# Interface edits in a minibinder against a DinB-like protein

The binder covers a long surface of its target, a DinB-like domain-containing protein from the Bacteroidota/Chlorobiota group. This surface runs from a hydrophobic helical patch, past several basic side chains, to a histidine-lined pocket flanked by loops. The 63-residue minibinder sets three helices against the patch and extends a long C-terminal tail along the rest. All structures and effects described here come from computation, and none has been measured in the laboratory.

Target sequence: MNQQEIISQLEQKHQIFIHYITGLSDDSFIFRKEEKWSAGQQLEHICRAVSPLNLAFSLPNFVLKMLFGKANRPSKSYDELVKKYQDKLQNGARATGRFVPPIIKVEQKELLCKKLSKTVDTLNQKIKNYTEQELDTFILPHPLLGKVTIREMLYFTIYHVEHHLGICKRDLEQ

Starting binder sequence: DPALERLAKKLAEGFNADYDELLRRAESFFASTGRKFDASVSADYEKDPDFLSGSDEESPEPF

Computed backbone of the complex, before any changes:
């Protein structure tokens, strides 16, 4: 995917998720199937996964390169990156540390939905400052995937919200 | 530089990166170039309570 396609997919996938969350009843929003994460906790988890990108992309490119280095390989395709993430999950990869959401209350729903929408809008504005070559040149560390290009990190971010939306739907349908 | 240390800590937490290595790289770069870190880069980010707080205790989640 090029920059414009990535921006479009980030917006579309996160708005689909936000719309789904907004449509939940209060009881469904906080419901926890078998002590799994509620839809509210899924929402907070996504917020925590996306927000560090805005910090990293606020840095000048020379600082980003200095802190994290440059790619030594081409970016994976979207499907290749998604497969790597799915393989990590199948092998027991789990959220740890700051990526584990606290209990979320109904009163937080509107604020968190607005926060996620704002966070993704800000991310999409910052992405516009990168050339196609820069998306493949600069890298970030990923807690499960290791060192990935910015393009690959953005591919993860697109799929990650879709994956967690699927979990919400599955757990609330039972 | 306290602002640089705070930035390196937030990046290490946000990306699961080695804080000591990030800080060492940043300090070496700014020392060698004579540039100074602009603390305003991290100001709004430092006030985000979710980014600064730890999580609740383990909720083993397979993703």
């Amino acid at each position: 995917m090029n920059q414009q396609e990535i921006i479009s997919q980030l917006e579309q996938k996160h708005q689909i998720f936000i719309h789904y969350i907004t449509g939940l009843s209060d009881d469904s929003f906080i419901f926890r199937k078998e002590e799994k994460w509620s839809a509210g906790q899924q929402l907070e988890h996504i917020c925590r996964a996306v927000s560090p990108l805005n910090l990293a992309f606020s840095l000048p490119n020379f600082v980003l390169k200095m802190l994290f280095g440059k790619a030594n390989r081409p970016s994976k395709s979207y499907d290749e990156l998604v497969k790597k993430y799915q393989d990590k999950l199948q092998n027991g990869a789990r959220a740890t540390g700051r990526f584990v959401p606290p209990i979320i209350k109904v009163e937080q729903k509107e604020l968190l939905c607005k926060k996620l929408s704002k966070t993704v809008d800000t991310l999409n504005q910052k992405i516009k400052n990168y050339t196609e070559q820069e998306l493949d040149t600069f890298i970030l560390p990923h807690p499960l995937l290791g060192k990935v290009t910015i393009r690959e990190m953005l591919y993860f971010t697109i799929y990650h919200v879709e994956h967690h939306l699927g979990i919400c739907k599955r757990d609330l349908e039972q | 530089d306290p602002a640089l240390e705070r930035l390196a800590k937030k990046l290490a937490e946000g990306f699961n990166a080695d804080y000591d290595e990030l800080l060492r790289r940043a300090e070496s770069f700014f020392a060698s170039t004579g540039r100074k870190f602009d603390a305003s880069v991290s100001a709004d980010y430092e006030k985000d309570p979710d980014f600064l707080s730890g999580s609740d205790e383990e909720s083993p989640e397979p993703f």

Each step edits the best design so far and is compared with it. Edits always refer to binder residues.

## Helix 1 and the hydrophobic patch

Step 1 makes the edit K10Y in helix 1, where the lysine only grazes target L55. Predicted affinity increases, and the variant becomes the best design so far. Y10 packs against target L55, and binder V41 gains a contact with target S58. An aromatic ring probably covers the leucine better than a flexible, charged side chain does.

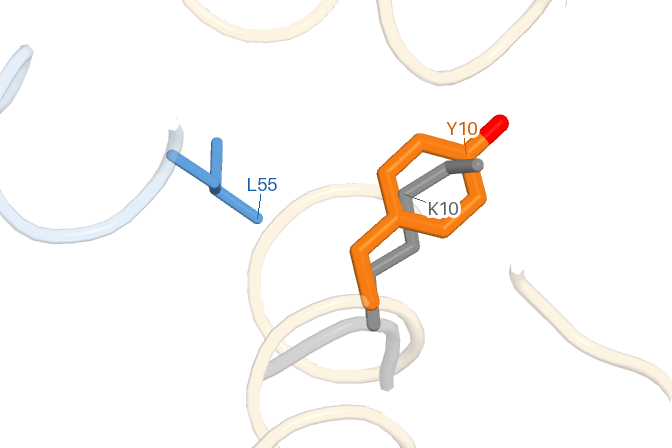
K10Y beside target L55, with the old side chain in gray, the new one in orange and the target in blue. Here and below, any dashes link polar atoms that lie close in one sampled model; only those that persist from model to model count as bonds in the text.

Step 2 tests G14M/F37L. G14 lies at the edge of contact with target P52, R98 and F99, and F37 brushes target L59. The pair is predicted to be strongly deleterious and is dropped. M14 meets target P52 and R98, but L37 has no stable partner, binder F15 loses target L53 and M153, and binder N16 loses target P143. Added bulk at position 14 may displace its neighbours, although the two edits are not separated.

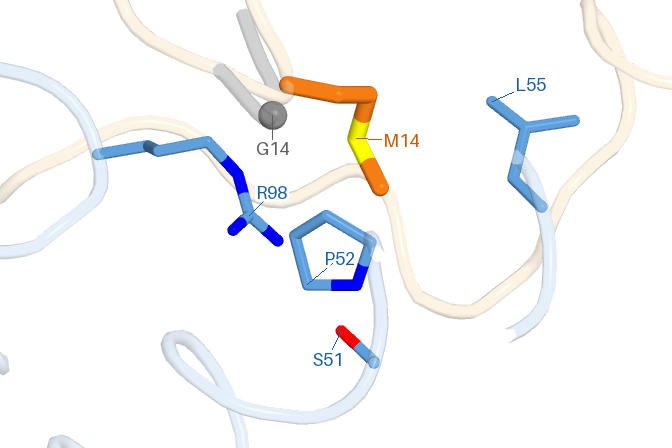
G14M with target S51, P52, L55 and R98.

Step 3 combines Y10K/N16G/P60D. Y10 rests on target L55 and N16 on target P143, while P60 contacts target R94 and hydrogen-bonds to it through the backbone. The variant scores below the best design so far. D60 keeps the backbone bond, but all three positions lose their packing. Reversal of step 1 probably explains at least part of the decline.

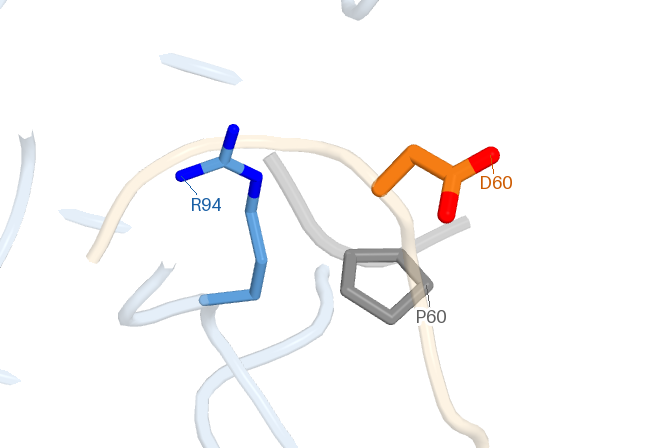
P60D near target R94, with the earlier binder superposed on the new pose.

Step 4 introduces F15Y/D50E. F15 sits among target P52, L53, A56, L140, P141 and M153, and D50 forms a salt bridge with target R48 close to the like-charged target E44. Predicted affinity decreases sharply. Y15 keeps its neighbours and hydrogen-bonds to the target P52 backbone, while E50 pairs with target R98 and K115 but stays near target E44. The added bonds do not explain the loss, which may reflect the cost of burying a hydroxyl in a nonpolar pocket.

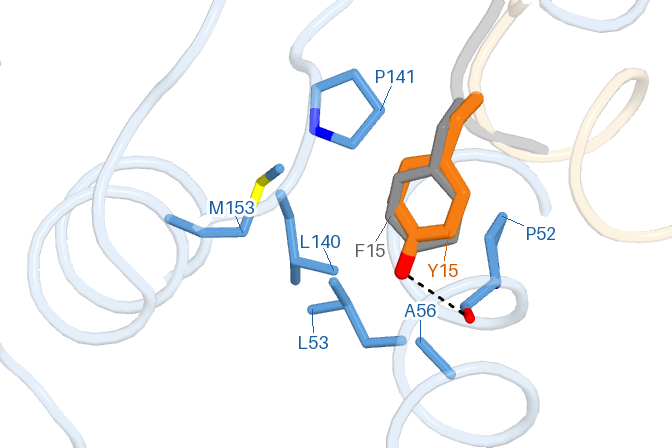
F15Y among target P52, L53, A56, L140, P141 and M153.

## The tail and the target's basic surface

Step 5 applies N16I/E58Y/S59W. N16 touches target P143, E58 makes a salt bridge with target R32 and a hydrogen bond with target Q41, and the S59 backbone bonds to target W37. The result scores far below the best design so far. The binder can no longer be placed reliably, so its contacts are unknown. Two adjacent aromatic residues may disturb the tail, but the edit at position 16 could equally be responsible.

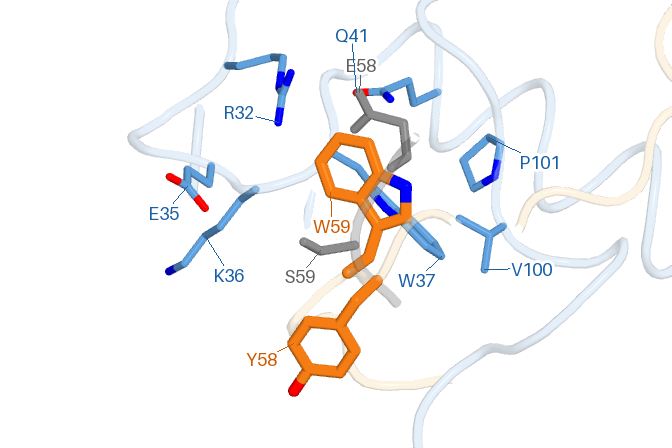
S59W and E58Y with target R32, W37, Q41, V100 and nearby residues.

Step 6 makes the edits L7W/Y45W/F63T. L7 contacts target L59, and Y45 lies against target S51, N54 and L55, bonding to the backbone of the last. The terminal F63 fills the pocket formed by target H45, A95, F99, P143, L144, F156 and H160. A large decrease in predicted affinity follows. W7 reaches target L67 as binder L22 loses it, W45 retains only packing with target L55, and T63 shifts to target W37, A93 and H164. The tryptophans may crowd the helical interface, but no single edit can be blamed.

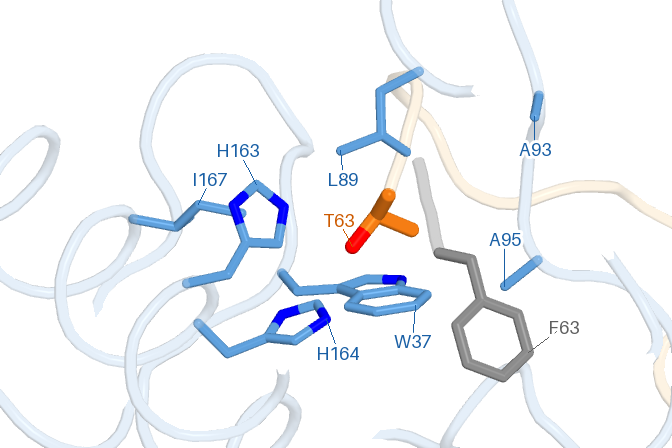
F63T with target W37, A93, A95, H164 and nearby residues.

Step 7 tests A26G/F51W. A26, in helix 2, makes marginal contact with target M66 and L67, while F51 packs against target P52 and R98. The pair is predicted to be neutral and is not retained. G26 remains peripheral, and W51 adds target S51 and L55 while keeping a backbone bond to target R98. The site appears to have room for a larger ring, with no net benefit in this combination.

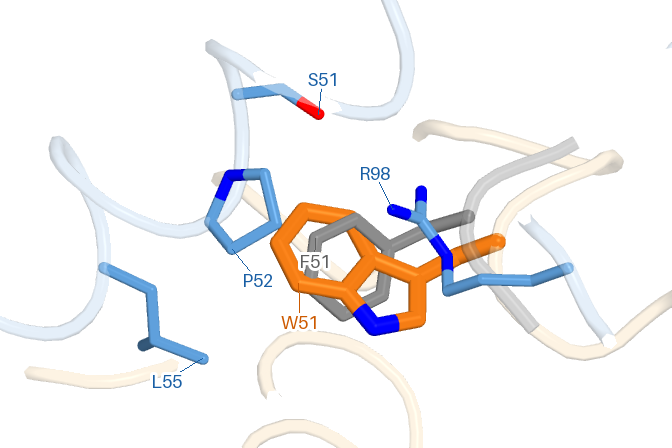
F51W with target S51, P52, L55 and R98.

Step 8 introduces E13A/D50T. E13 skims target R98 and F99, and D50 still lies near both R48 and E44 of the target. The edits are predicted to be beneficial and are carried forward with K10Y. A13 makes little contact, whereas T50 exchanges the salt bridge for a hydrogen bond to target K115, and binder F51 shifts its packing from target R98 to L55. Relief of repulsion from target E44 is a plausible cause and fits step 4, where the charge remains, but E13A may also contribute.

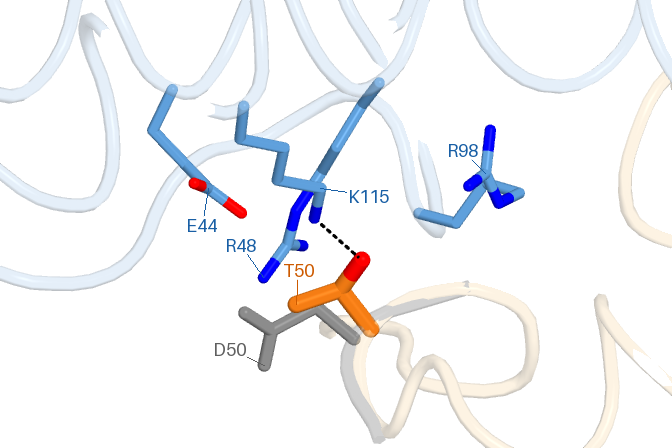
D50T with target E44, R48, R98 and K115.

Step 9 combines E57Q/F63I. E57 hardly reaches target V100, while F63 occupies its pocket with backbone hydrogen bonds to target Y85, H160 and H164. Predicted affinity is essentially unchanged, and neither edit is kept. Q57 has no persistent contact, and I63 touches only target A95. The contacts do not explain why leaving so much of the pocket costs so little.

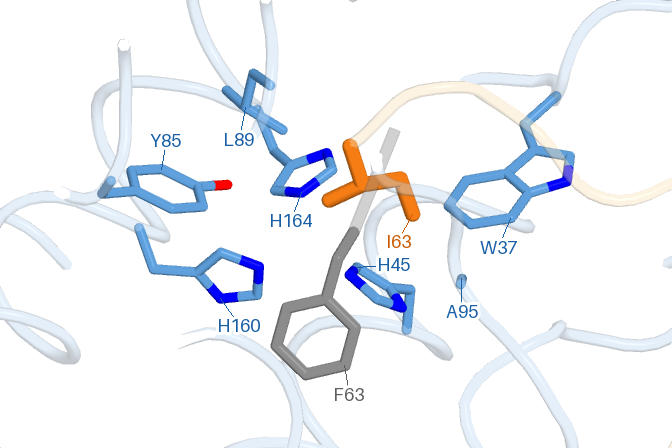
F63I with target H45, Y85, A95, H160, H164 and nearby residues.

Step 10 applies L11Q/F51W/G54Y. L11 nestles against target L55, L59 and F68, F51 covers target P52 and L55, and G54 passes close to target G97 and R98. The combination is predicted to be strongly deleterious, and no dependable binding geometry emerges. Since F51W is tolerated in step 7, the likelier causes are a polar amide in the hydrophobic patch or a bulky ring in place of the flexible glycine.

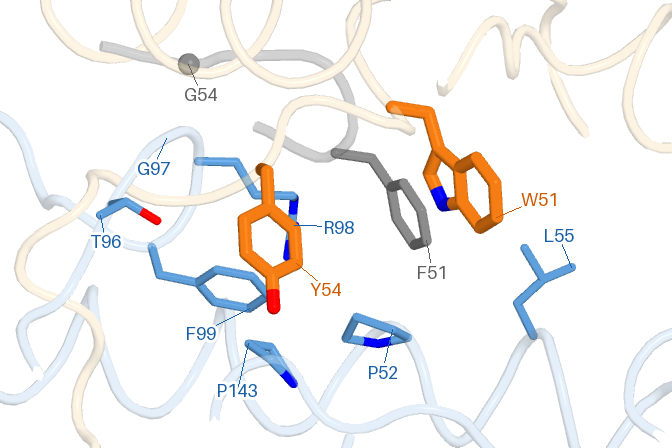
F51W and G54Y superposed on the earlier design's pose, near target P52, L55, G97 and R98.

Step 11 reverses a charge with E58R, at a position that now has no stable target contact. The variant scores level with the best design so far and is set aside. R58 also finds no partner. Binder S55 gains bonds to the backbone of target V100 and P101 while binder S59 loses target W37 and V100, changes that may offset each other.

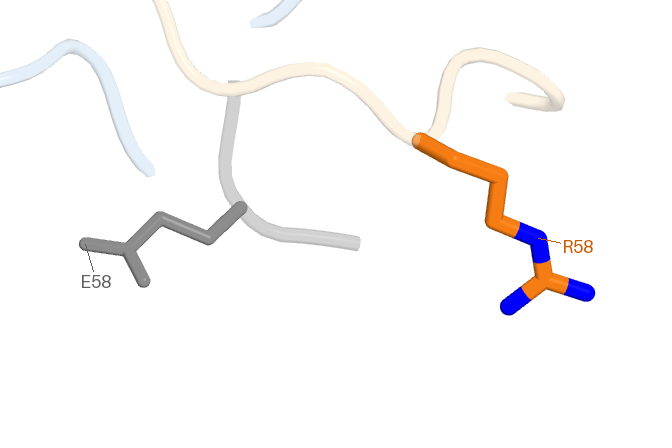
E58R with the earlier binder superposed on the new pose and no target residue near enough to draw.

## Helices 1 and 3 around target P52 and L55

Step 12 tests G14I/F15I/S59Q. G14 lies just off target P52, R98 and F99, F15 fills its nonpolar pocket, and S59 contacts target V100 and hydrogen-bonds to target W37. Predicted affinity falls steeply, and the binder's placement is too uncertain to assign contacts. Consecutive β-branched residues may strain helix 1 and fit poorly where a glycine and a flat ring sat, although none of the edits is isolated.

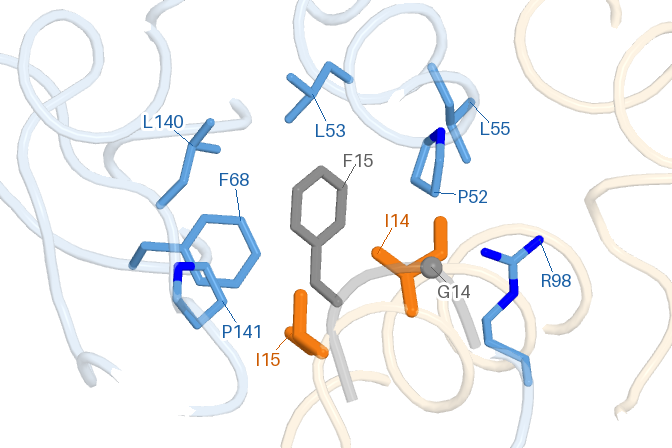
F15I and G14I with target P52, L53, L55, F68, R98, L140 and P141.

Step 13 makes F15Y alone, at the ring enclosed by target P52, L53, A56, L140, P141 and M153. The edit is predicted to be deleterious. Y15 preserves all this packing and adds hydrogen bonds to the backbone of target P52 and L53. These bonds probably fail to repay the cost of stripping water from the hydroxyl, which could also account for part of the larger loss in step 4.

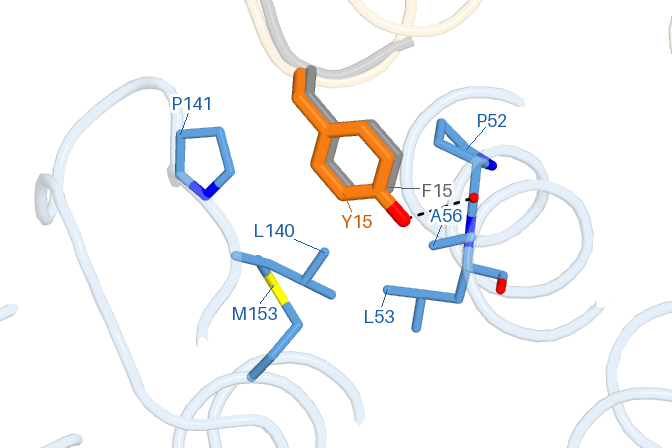
The single edit F15Y with target P52, L53, A56, L140, P141 and M153.

Step 14 removes a hydroxyl in helix 3 with Y45F. The tyrosine lies against target N54 and L55 and hydrogen-bonds to their backbone. The predicted effect is neutral, so Y45 stays. F45 keeps the packing without the bonds, suggesting that the ring supplies most of what this position contributes.

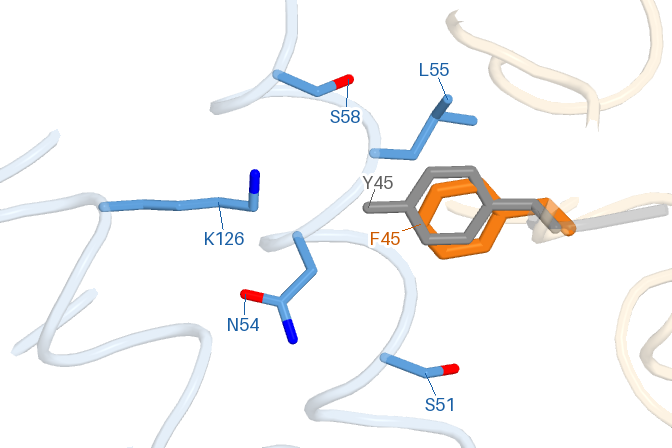
Y45F with target S51, N54, L55, S58 and K126.

## The tail along target W37, R48 and the histidine pocket

Step 15 introduces S59M, replacing a serine that hydrogen-bonds to target W37 and touches both it and target V100. Predicted affinity holds steady, and the edit is not adopted. M59 bonds to target W37 only through its backbone, and the backbone of binder F63 gains a bond to target H45. The longer nonpolar side chain apparently finds nothing to cover.

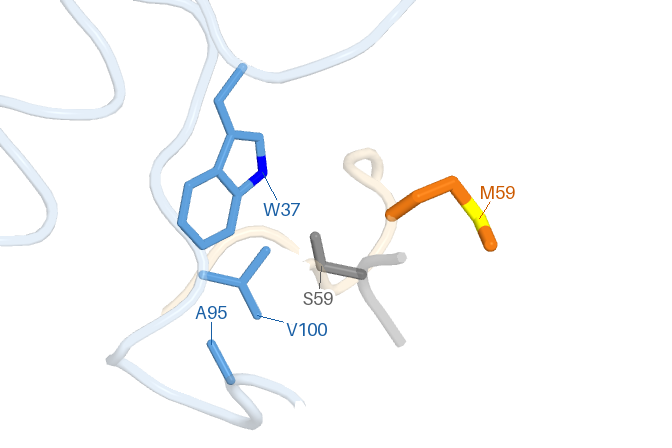
S59M with target W37, A95 and V100.

Step 16 tests S59R at the same serine, beside target W37 and V100. The variant scores about the same as the best design so far, which remains in place. R59 reaches target E35 and the backbone of target E34, and its own backbone bonds to target W37. Because a backbone bond is available to very different residues, side-chain identity may matter little here.

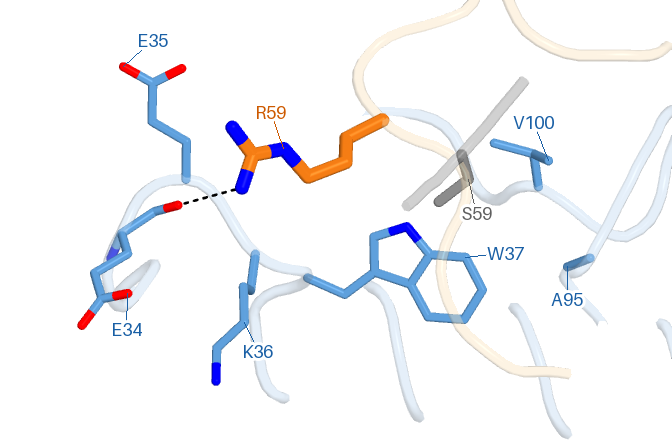
S59R with target E34, E35, K36, W37, A95 and V100.

Step 17 combines S42L/S53D/E58R. S42 grazes target L55, S53 lies loosely beside target R48 and R98, and E58 has no stable partner. Predicted affinity increases greatly, and all three edits are carried forward. L42 remains marginal, but D53 engages target R48 through a salt bridge, packing and a backbone hydrogen bond. R58 now lies on target V100 and P102 and bonds to the backbone of the former, despite the like charge of nearby target R48. As E58R alone is neutral in step 11, D53 may anchor the tail and offset that repulsion, though the individual contributions are unresolved.

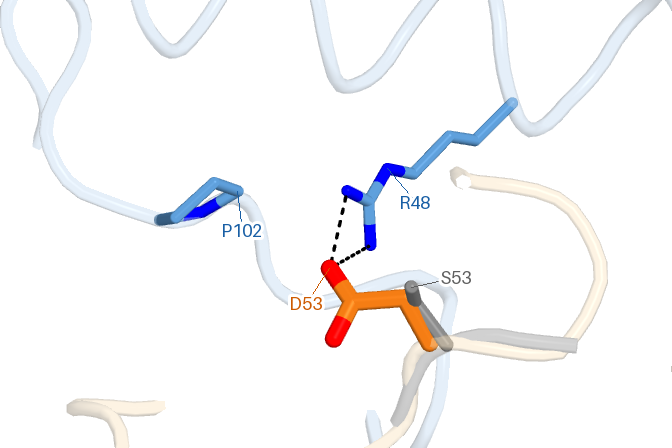
S53D with target R48 and P102.

Step 18 applies V41S/F63W. V41 lightly touches target S58 and L59, and F63 sits in the pocket containing target H45, F99, F156 and H160. The pair is predicted to be neutral and is not kept. S41 stays peripheral, while W63 retains the pocket contacts and adds target A49, R94 and a backbone bond with target A93. Together with step 9, this suggests that the prediction is fairly insensitive to how fully a hydrophobic residue fills this pocket.

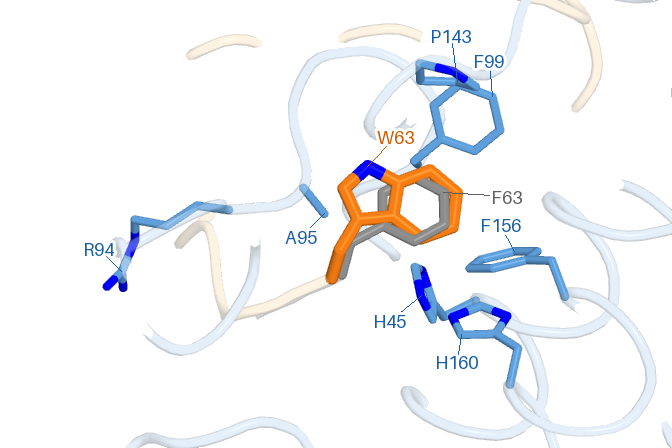
F63W with target H45, R94, A95, F99, P143, F156 and H160.

## The whole interface

The best design overall is that of step 17, which carries K10Y/E13A/S42L/D50T/S53D/E58R. It scores far above the starting design, and its interface is modelled with confidence.

Final binder sequence: DPALERLAKYLAAGFNADYDELLRRAESFFASTGRKFDASVLADYEKDPTFLDGSDERSPEPF

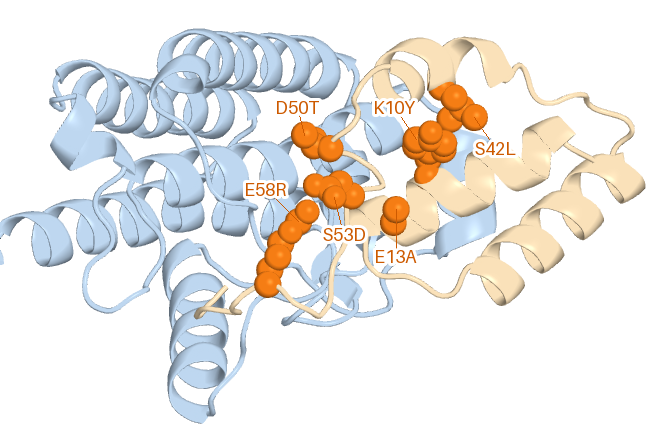
The final complex, with the target in pale blue, the binder in pale orange and side chains that differ from the start as orange spheres.

On the hydrophobic patch, the predictions favor phenylalanine over tyrosine at binder position 15, and tyrosine over lysine at position 10, against target L55. Single edits support both preferences. Combined edits suggest keeping binder L11 nonpolar and G14 small, while position 45 accepts either phenylalanine or tyrosine. Binder L22, R25 and F29 cover the stretch from target F62 to F68 but are never varied.

Along the tail, the predictions favor charges matched to their immediate surroundings: neutral threonine at position 50 near target E44, and aspartate at 53 facing target R48, accompanied by arginine at 58. These preferences rest on grouped edits, which also include E13A and S42L. Position 51 accepts phenylalanine or tryptophan, position 63 either of these or isoleucine, and position 59 serine, methionine or arginine.

The predictions disfavor a hydroxyl buried at position 15, even when it forms hydrogen bonds. With less certainty about the individual edits, they also disfavor bulky replacements for binder G14 and G54, a polar residue at position 11, and tryptophans at positions 7 and 45.